Designing a nanobody against an archaeal winged helix-turn-helix protein

The target is a winged helix-turn-helix domain-containing protein from Archaea, possibly just one domain of it: MVKIESTKELLGIMKVLSNPVRLRIIASLERKPKHIYALAKELKLSYPLVHLYLESLEKAGLVTSSTESGVEDERERKIYTVSPFNLNITPELVRKLEEAD

The starting nanobody, numbered sequentially rather than by an antibody scheme: QVQLVESGGGVVQPGRSLRLSCAASGFDLSFYTIGWYRQAPGKQRELVARIFGLPDSTNYADSVKGRFTISRDNSKNTMYLQMNSLKPEDTAVYYCAARGLPIVVGSETHWGQGTQVTVSS

Predicted structure:
């Protein structure tokens, strides 16, 4: 069973999630998988900004992408999907992580 | 098909060095928490070195600090363990491991098959 193994790991996860733009992206993708252009248009955000946040979410494994063959526009070749995830932070978890550090 | 394959083990004299490699296929190692573990005969598997995928932070077992270095080369989808100043106590089967974020549903640890390291005169 995979679990959070350090205070630093918990803090890293929390930092990724404590960003309003990343949360808006997650919420939009939870409704429907979509390409970056559609996401940027829906959220009224610039393409470079959305690309930056998608990259960080994908690096964290909270979003994944799949490539659609035969699509010529690189911006429309990737469909992004949110990964199902759960975070449960309790005082017990915090105590256990501090003891293991 | 997710797979990790270790290599670079062998028999060496005390004080010498070895470099272990672990090639990943079926997933992108650069987003994972990666590590090396070892198991000596009659003992439990123990952490040797780990790089967390988030944050980018490294841990070492006290017994190997200053002698071993974990690294990764994302262009080759490979992690390494440089083992310097080897001691007989380092004799074990070494396993590489990789896992994603614990909060992602279905996240699991993937293990290699192991490579033997023997340090003896």
């Amino acid at each position: 069973m995979v679990k959070i193994e350090s205070t630093k790991e918990l803090l890293g996860i929390m930092k990724v999630l404590s960003n309003p733009v990343r949360l808006r992206i997650i919420a939009s993708l939870e409704r429907k998988p979509k390409h970056i252009y559609a996401l940027a248009k829906e959220l009224k955000l610039s393409y470079p900004l959305v690309h930056l946040y998608l990259e960080s979410l994908e690096k964290a494994g909270l979003v994944t992408s799949s490539t659609e063959s035969g699509v010529e526009d690189e911006r429309e070749r990737k469909i992004y999907t949110v990964s199902p995830f759960n975070l449960n932070i309790t005082p017990e978890l915090v105590r256990k992580l501090e003891e293991a550090d | 098909q997710v797979q990790l394959v270790e290599s670079g083990g062998g028999v060496v004299q005390p004080g010498r060095s070895l470099r272990l490699s672990c090639a990943a296929s079926g997933f992108d190692l650069s987003f994972y928490t990666i590590g090396w573990y070892r198991q000596a005969p009659g003992k439990q598997r123990e952490l040797v070195a780990r790089i967390f995928g988030l944050p980018d932070s490294t841990n070492y077992a006290d017994s190997v600090k200053g002698r071993f270095t974990i690294s990764r080369d994302n262009s080759k989808n490979t992690m390494y363990l440089q083992m310097n100043s080897l001691k007989p106590e380092d004799t074990a089967v070494y396993y590489c491991a990789a896992r994603g974020l614990p909060i992602v549903v279905g996240s699991e640890t993937h293990w290699g098959q192991g490579t033997q390291v023997t340090v003896s005169s």

All structures and binding outcomes here are computed predictions, and none has been measured in an experiment.

Is predicted binding stronger or weaker with Arg99→Ser in the starting nanobody? Much weaker. Arg99, in the binder's CDR3 loop, forms salt bridges with the target's Glu5 and Glu9 and rests against its Val2. With serine there, no reliable bound structure emerges. A short, neutral side chain probably can neither reach nor balance this acidic patch. The starting design remains the current lead.

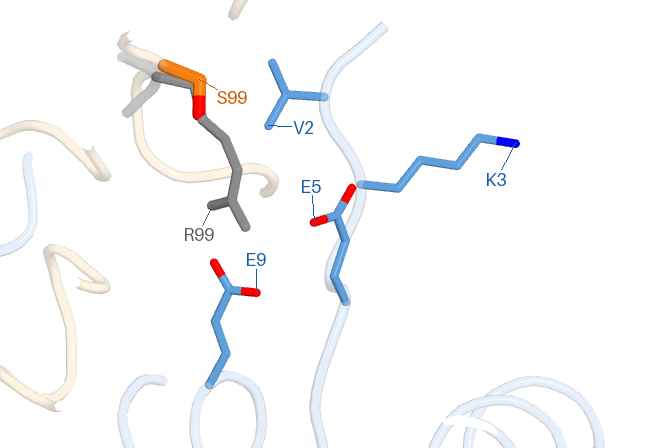
Arg99→Ser beside target Val2, Lys3, Glu5 and Glu9, with the old side chain in gray, the new one in orange and target residues in blue. In every panel, a dashed line is a polar contact in that particular model; only those that persist from model to model count as bonds in the text.

Suppose the binder takes on Phe31→Trp + Phe52→Leu + Leu54→Ile + Ile103→Ala. Would that be an upgrade? No, a large predicted downgrade. In the current lead, Phe31 of CDR1 touches target Lys59. In CDR2, Phe52 covers target Glu5, Ser6 and Glu9, and Leu54 meets target Gly12, Ile13 and Val16. Ile103 of CDR3 nestles among target Ile13, Leu62, Phe85 and Leu87. Alanine may underfill that hydrophobic pocket, but the variant cannot be placed with confidence, and no substitution can be blamed alone.

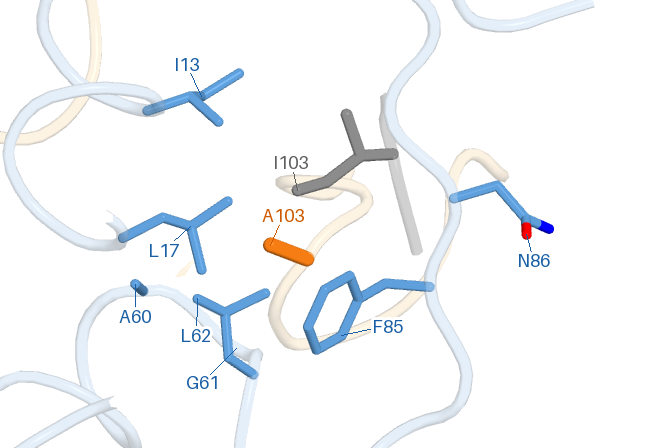
Ile103→Ala, overlaid on the current lead's pose, near target Ile13, Leu17, Leu62 and Phe85.

Could Phe52→His + Ser57→Glu + Arg99→Tyr + Ile103→Asn cost the binder some of its grip? Yes, the predicted grip loosens sharply. The design gives up the charge that Arg99 brings to the target's glutamates and puts a polar amide where Ile103 meets hydrophobic side chains. Either could explain why it finds no clear binding position. Histidine also shrinks the ring at binder position 52, while Ser57 only grazes target Lys8 to begin with.

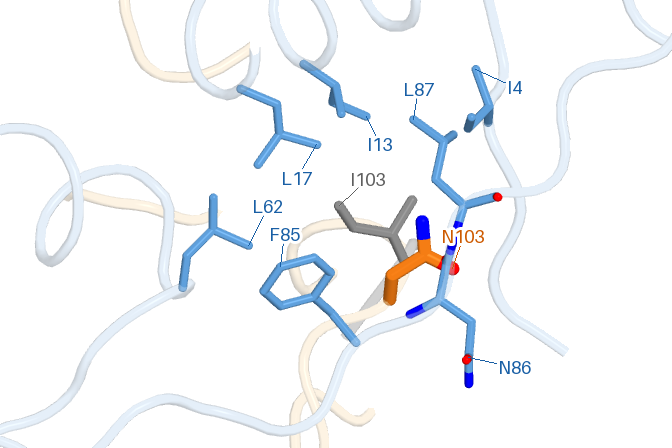
Ile103→Asn, overlaid on the current lead's pose, among target Ile13, Leu62, Phe85 and Leu87.

Does Phe52→His + Leu101→Tyr + Ile103→Val + Val104→Ser strengthen the binder's hold? No, modelled binding gets far weaker. In the current lead's CDR3, Leu101 lies against target Ile13, Ala60 and Leu62, Ile103 occupies the adjoining pocket, and Val104 skims the surface nearby. Adding bulk, trimming a side chain and introducing a hydroxyl may together spoil this nonpolar fit. The new contacts are too uncertain to separate those effects from the loss of Phe52.

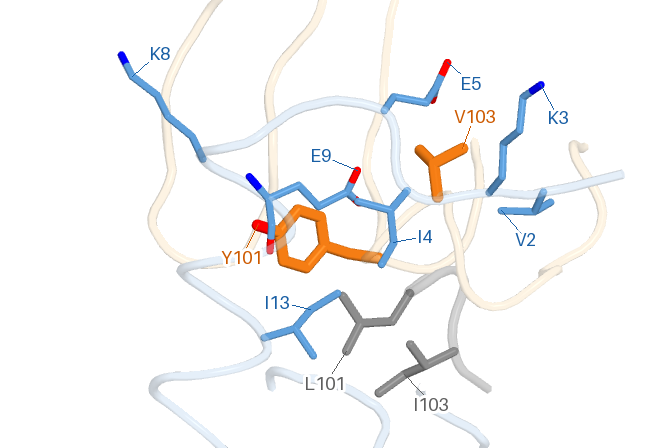
Leu101→Tyr + Ile103→Val, overlaid on the current lead's pose, with target Val2, Ile4, Glu9 and Ile13.

Which word fits the Val104→Leu variant's predicted binding: stronger or weaker? Stronger. Like valine, leucine only brushes target Gly61, Leu62, Ser83, Pro84 and Phe85, so its own contacts do not explain the gain. Farther along CDR3, the binder's Ser107 now meets target Val2, which may reflect a small adjustment of the loop. This design becomes the current lead, and Leu104 is carried forward.

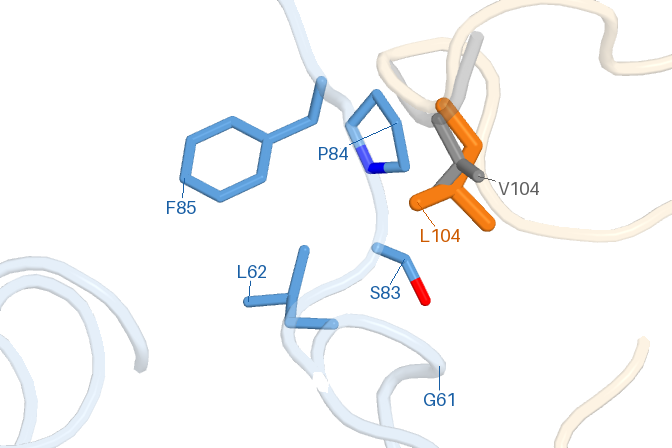
Val104→Leu beside target Gly61, Leu62, Ser83, Pro84 and Phe85.

Suppose Phe31→Leu + Gly100→Asn is swapped in. Would binding benefit? No, the prediction is a steep downgrade. The binder's Phe31 leans on target Lys59, and its Gly100 makes only glancing contact with target Val2. The variant has no dependable bound arrangement. Glycine may allow a backbone shape that positions neighbouring Arg99, although the change at position 31 could also contribute.

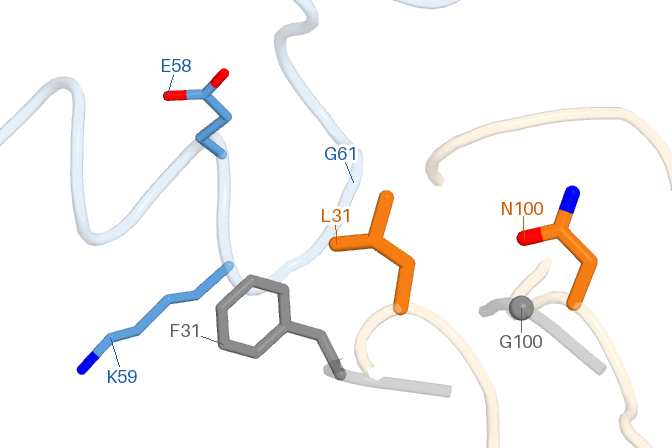
Phe31→Leu + Gly100→Asn, overlaid on the current lead's pose, with target Glu58, Lys59 and Gly61.

Could Phe31→Thr + Gly53→Leu loosen the binder's grip on the target? No, the computed grip tightens. Threonine keeps the contact with target Lys59, so an aromatic ring seems unnecessary there. In CDR2, Gly53 has no lasting contact, whereas leucine reaches target Ala60. That added nonpolar contact is a plausible source of the gain, though neither substitution is tested alone. The binder's Phe52 loses touch with target Ser6, and its Pro55 with target Glu9. Both substitutions join the current lead.

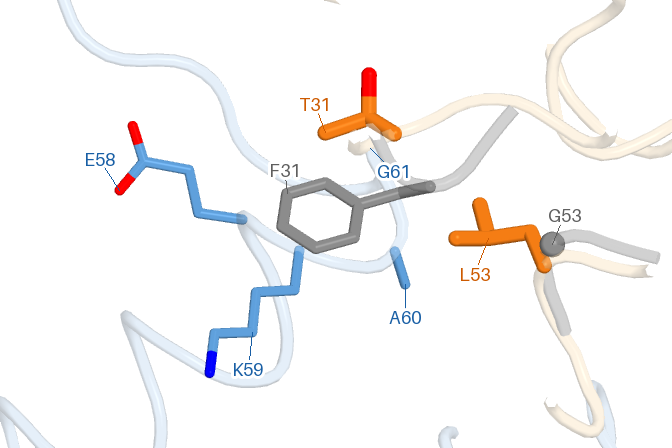
Phe31→Thr + Gly53→Leu beside target Glu58, Lys59, Ala60 and Gly61.

Does Asp28→Asn + Arg50→Lys + Phe52→Trp + Leu101→Asn strengthen how the binder holds on? Yes, it strengthens predicted binding. In CDR2, Lys50 preserves arginine's salt bridge with target Glu5, and Trp52 lays a broader ring over target Glu5 and Glu9. Asn101 trades leucine's nonpolar contacts with target Ala60 and Leu62 for a hydrogen bond to the Ala60 backbone. That residue ends a helix, where backbone groups are often free to pair with an amide. Binder position 28 makes no steady contact in either form.

Elsewhere, the binder's Thr31 gains contact with target Gly61, its Leu54 reaches target Ala60, and its Arg99 hydrogen-bonds to the backbone of target Lys3. Its Ile103 stops pressing against target Asn86 but keeps their backbone hydrogen bond. The credit cannot be divided among the substitutions, and all four pass into the current lead.

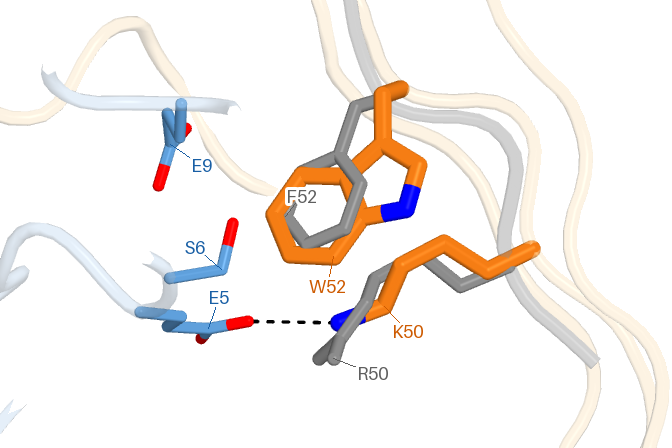
Arg50→Lys + Phe52→Trp beside target Glu5, Ser6 and Glu9.

Stronger or weaker: which describes modelled binding with Lys50→Val + Arg99→Trp + Gly100→Ala + Leu104→Tyr? Weaker, by a wide margin. The binder's Lys50 and Arg99 supply its salt bridges to the target's acidic patch, and neither replacement is charged. That likely helps explain why no convincing complex forms. The design also alters the flexible Gly100 and enlarges Leu104, which in the current lead sits against target Leu62.

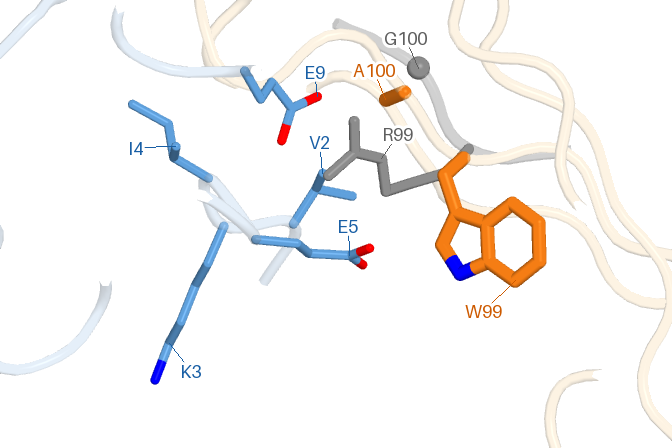
Arg99→Trp + Gly100→Ala, overlaid on the current lead's pose, near target Val2, Lys3, Glu5 and Glu9.

Suppose Arg99→Gly is the only change. Would that be an upgrade? No, a severe downgrade is predicted. Glycine has no side chain to reproduce arginine's salt bridges with target Glu5 and Glu9 or its hydrogen bond to the backbone of target Lys3, and the binder's placement becomes uncertain. Together with the serine result, this points to Arg99 as an anchor of the interface.

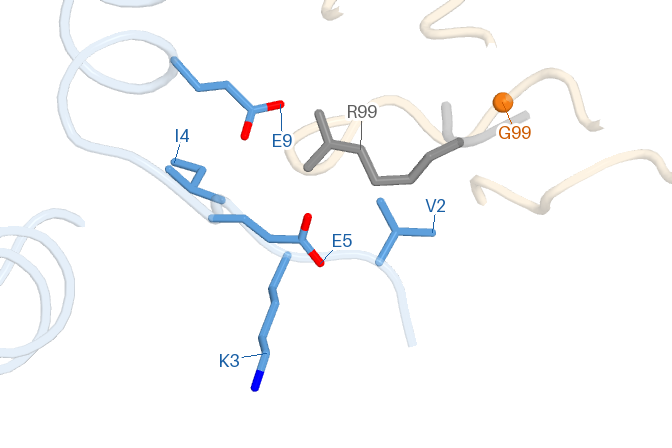
Arg99→Gly beside target Val2, Lys3, Ile4, Glu5 and Glu9.

Could Ser30→Asp + Thr31→Asp + Arg99→Asn + Ile103→Val cost the binder some grip? Yes, the expected grip is far looser. Losing Arg99 may be enough to account for the poorly defined complex, given the single substitutions there. That obscures the effect of trimming Ile103 and of adding negative charge to CDR1, where Ser30 lightly touches target Lys59 and Thr31 meets target Gly61.

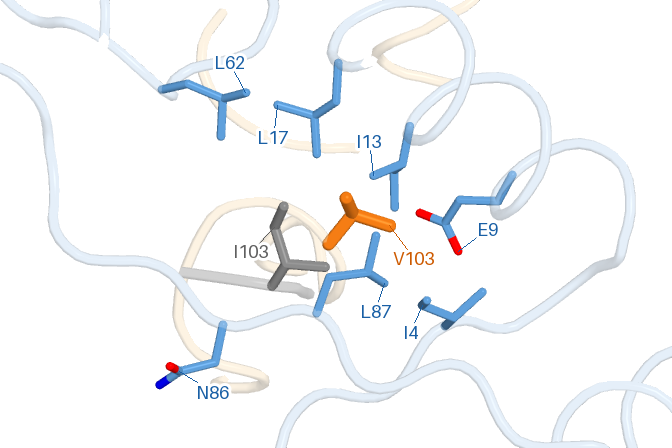
Ile103→Val, overlaid on the current lead's pose, among target Ile13, Leu62, Asn86 and Leu87.

Does Pro102→Phe give the binder a firmer hold? No, predicted binding becomes much weaker. Pro102 of CDR3 tucks among target Val2, Lys3, Ile4, Glu9 and Ile13, whereas the phenylalanine variant yields no trustworthy fit. Proline is compact and restricts the backbone, so a large aromatic replacement may both crowd this niche and relax the loop's shape.

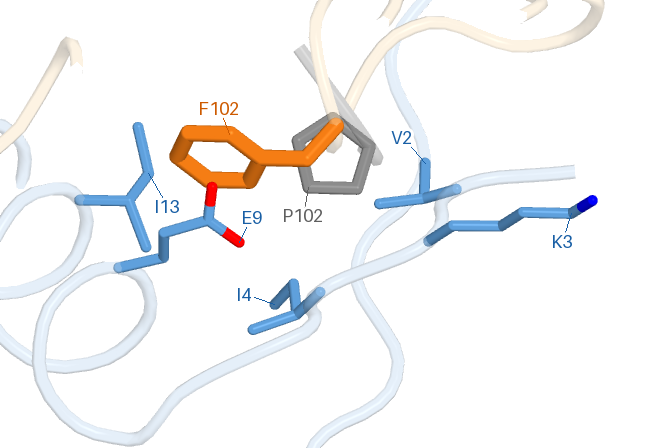
Pro102→Phe among target Val2, Lys3, Ile4, Glu9 and Ile13.

Pick the word for computed binding with Leu53→Asp + Asp56→Arg: stronger or weaker? Far weaker. Leucine's contact with target Ala60 disappears, and aspartate finds no stable partner in its place. Binder position 56, also in CDR2, has no consistent contact before or after, while the binder's Pro102 loses touch with target Ile13. The result fits a preference for a nonpolar side chain at position 53, though the charge reversal at 56 may matter too.

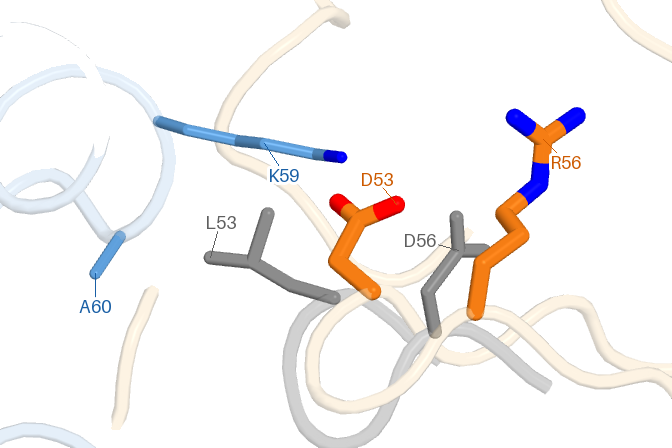
Leu53→Asp + Asp56→Arg with target Lys59 and Ala60.

Suppose the design carries Leu54→Arg + Asp56→Ser + Pro102→Arg + Ser107→Glu. Is that an upgrade? No, it is a major predicted downgrade. The binder's Leu54 lies on target Gly12, Ile13, Val16 and Ala60, a nonpolar surface probably ill suited to arginine. The design also puts a long, charged side chain in place of Pro102 and an acid where Ser107 meets target Val2. Without a credible bound structure, their separate effects remain unknown.

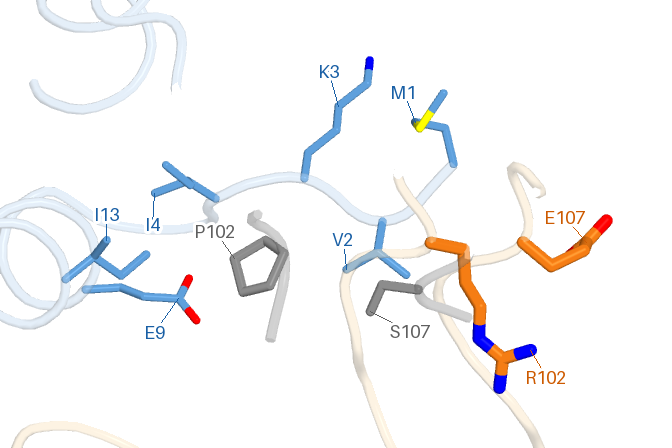
Pro102→Arg + Ser107→Glu, overlaid on the current lead's pose, near target Val2, Lys3, Ile4 and Glu9.

Could Arg99→Lys + Pro102→Gln take away some of the binder's grip? Yes, the modelled grip slackens greatly. Lysine keeps the positive charge but may not reproduce the way arginine's branched tip engages target Glu5, Glu9 and the Lys3 backbone. Glutamine removes the proline ring that fits beside target Ile4 and Ile13. The new contacts are unresolved, and this pairing cannot show whether lysine alone would be tolerated.

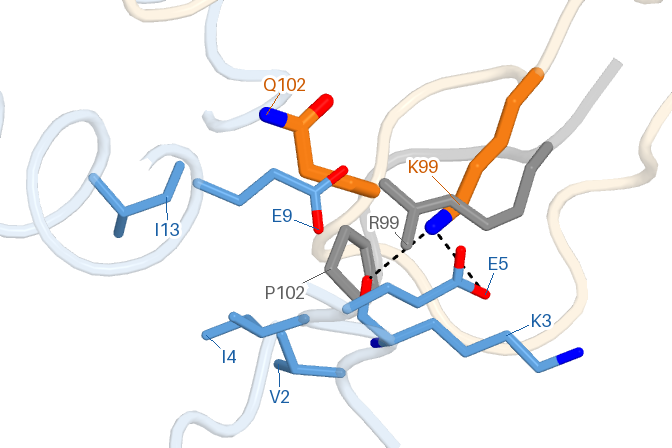
Arg99→Lys + Pro102→Gln beside target Lys3, Ile4, Glu5, Glu9 and Ile13.

Does Leu54→Ile + Leu104→Asp strengthen the hold on the target? No, computed binding falls steeply. Isoleucine branches closer to the backbone than leucine and may sit less well on the target helix bearing Gly12, Ile13 and Val16. Aspartate brings a charge to where Leu104 meets the hydrophobic Leu62 of the target. Either could be costly, but the variant's position is too doubtful to tell.

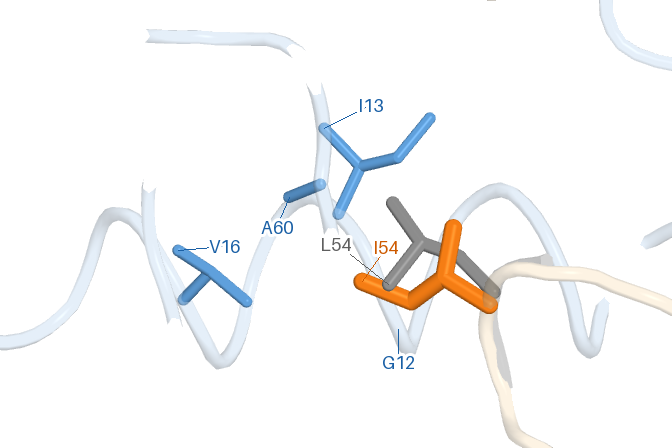
Leu54→Ile beside target Gly12, Ile13, Val16 and Ala60.

Is the Ile103→Val + Val105→Phe variant predicted to be a stronger or a weaker binder? A much weaker one. The backbone hydrogen bonds survive, from binder position 103 to target Asn86 and from 105 to target Pro84. Phe105 keeps valine's contacts with target Pro84 and Phe85 and adds Asn86, and the binder's Leu104 reaches target Phe85. However, Val103 no longer touches target Leu62, and the binder's Pro102 loses target Glu9 and Ile13. Added contact at the edge apparently does not make up for a looser centre.

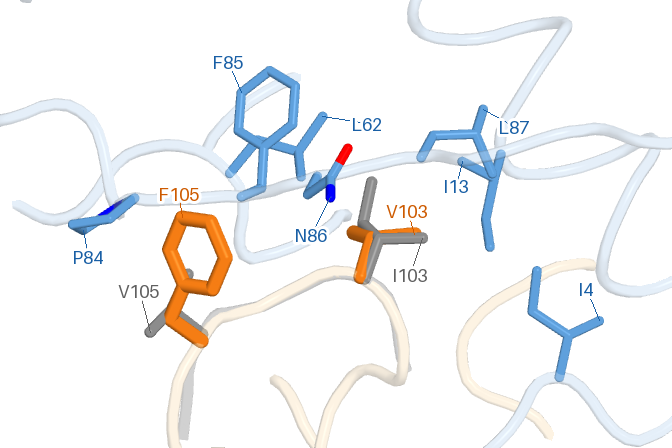
Ile103→Val + Val105→Phe with target Ile13, Leu62, Pro84, Phe85 and Asn86.

Suppose Thr31→Trp + Trp52→Lys goes in. Would that be an upgrade for binding? No, a heavy downgrade is expected. Tryptophan may be too bulky where Thr31 meets target Gly61. Lysine at binder position 52 might seem a natural partner for target Glu5 and Glu9, but it gives up the flat ring that lies across them. No well-defined complex emerges to distinguish these explanations, and the current lead stands.

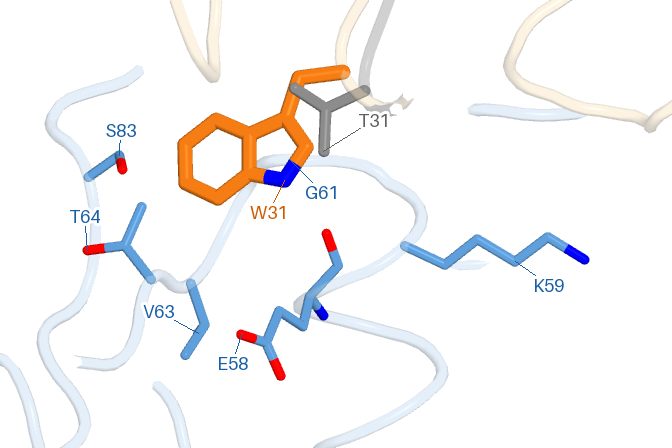
Thr31→Trp, overlaid on the current lead's pose, near target Glu58, Lys59 and Gly61.

The best design overall carries Asp28→Asn + Phe31→Thr + Arg50→Lys + Phe52→Trp + Gly53→Leu + Leu101→Asn + Val104→Leu. It is predicted to bind far better than the starting nanobody, with moderate confidence in the modelled interface.

Its sequence: QVQLVESGGGVVQPGRSLRLSCAASGFNLSTYTIGWYRQAPGKQRELVAKIWLLPDSTNYADSVKGRFTISRDNSKNTMYLQMNSLKPEDTAVYYCAARGNPILVGSETHWGQGTQVTVSS

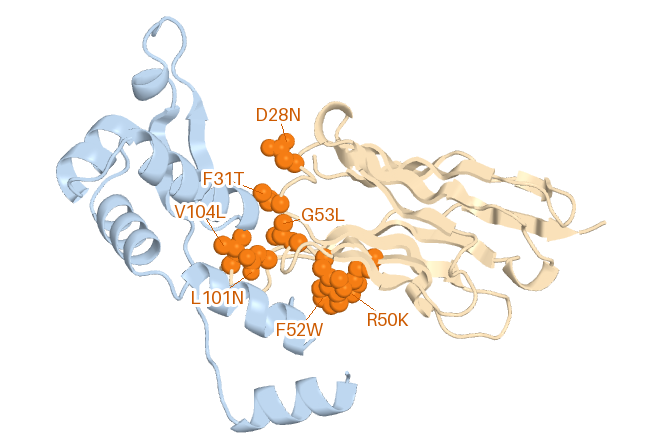
The whole final complex, with the target in pale blue, the binder in pale orange and side chains that differ from the start as orange spheres.

The predictions favor a binder that pairs positive charge with the target's acidic patch and fits its hydrophobic surface closely, chiefly through CDR3. The clearest evidence comes from single substitutions. These support arginine at binder position 99, facing target Glu5 and Glu9, a compact proline at 102, beside the target's N-terminal residues, and leucine over valine at 104. Combined substitutions suggest keeping the binder's Ile103 in the pocket formed by target Ile13, Leu62, Phe85 and Leu87, along with its Gly100 and Val105. Backbone hydrogen bonds to target Pro84 and Asn86 fasten this loop but do not appear sufficient by themselves.

The supporting positions are tested only in groups, so their preferences are less certain. On the binder, the predictions favor a positive residue at 50, a large aromatic ring at 52, leucines at 53 and 54 against the target's helices, a modest threonine at 31, and an asparagine at 101 that can bond to the backbone of target Ala60. They argue against replacing Arg99 or Pro102 and, more tentatively, against shrinking Ile103, making it polar, or putting charges at the nonpolar binder positions 53, 54 and 104.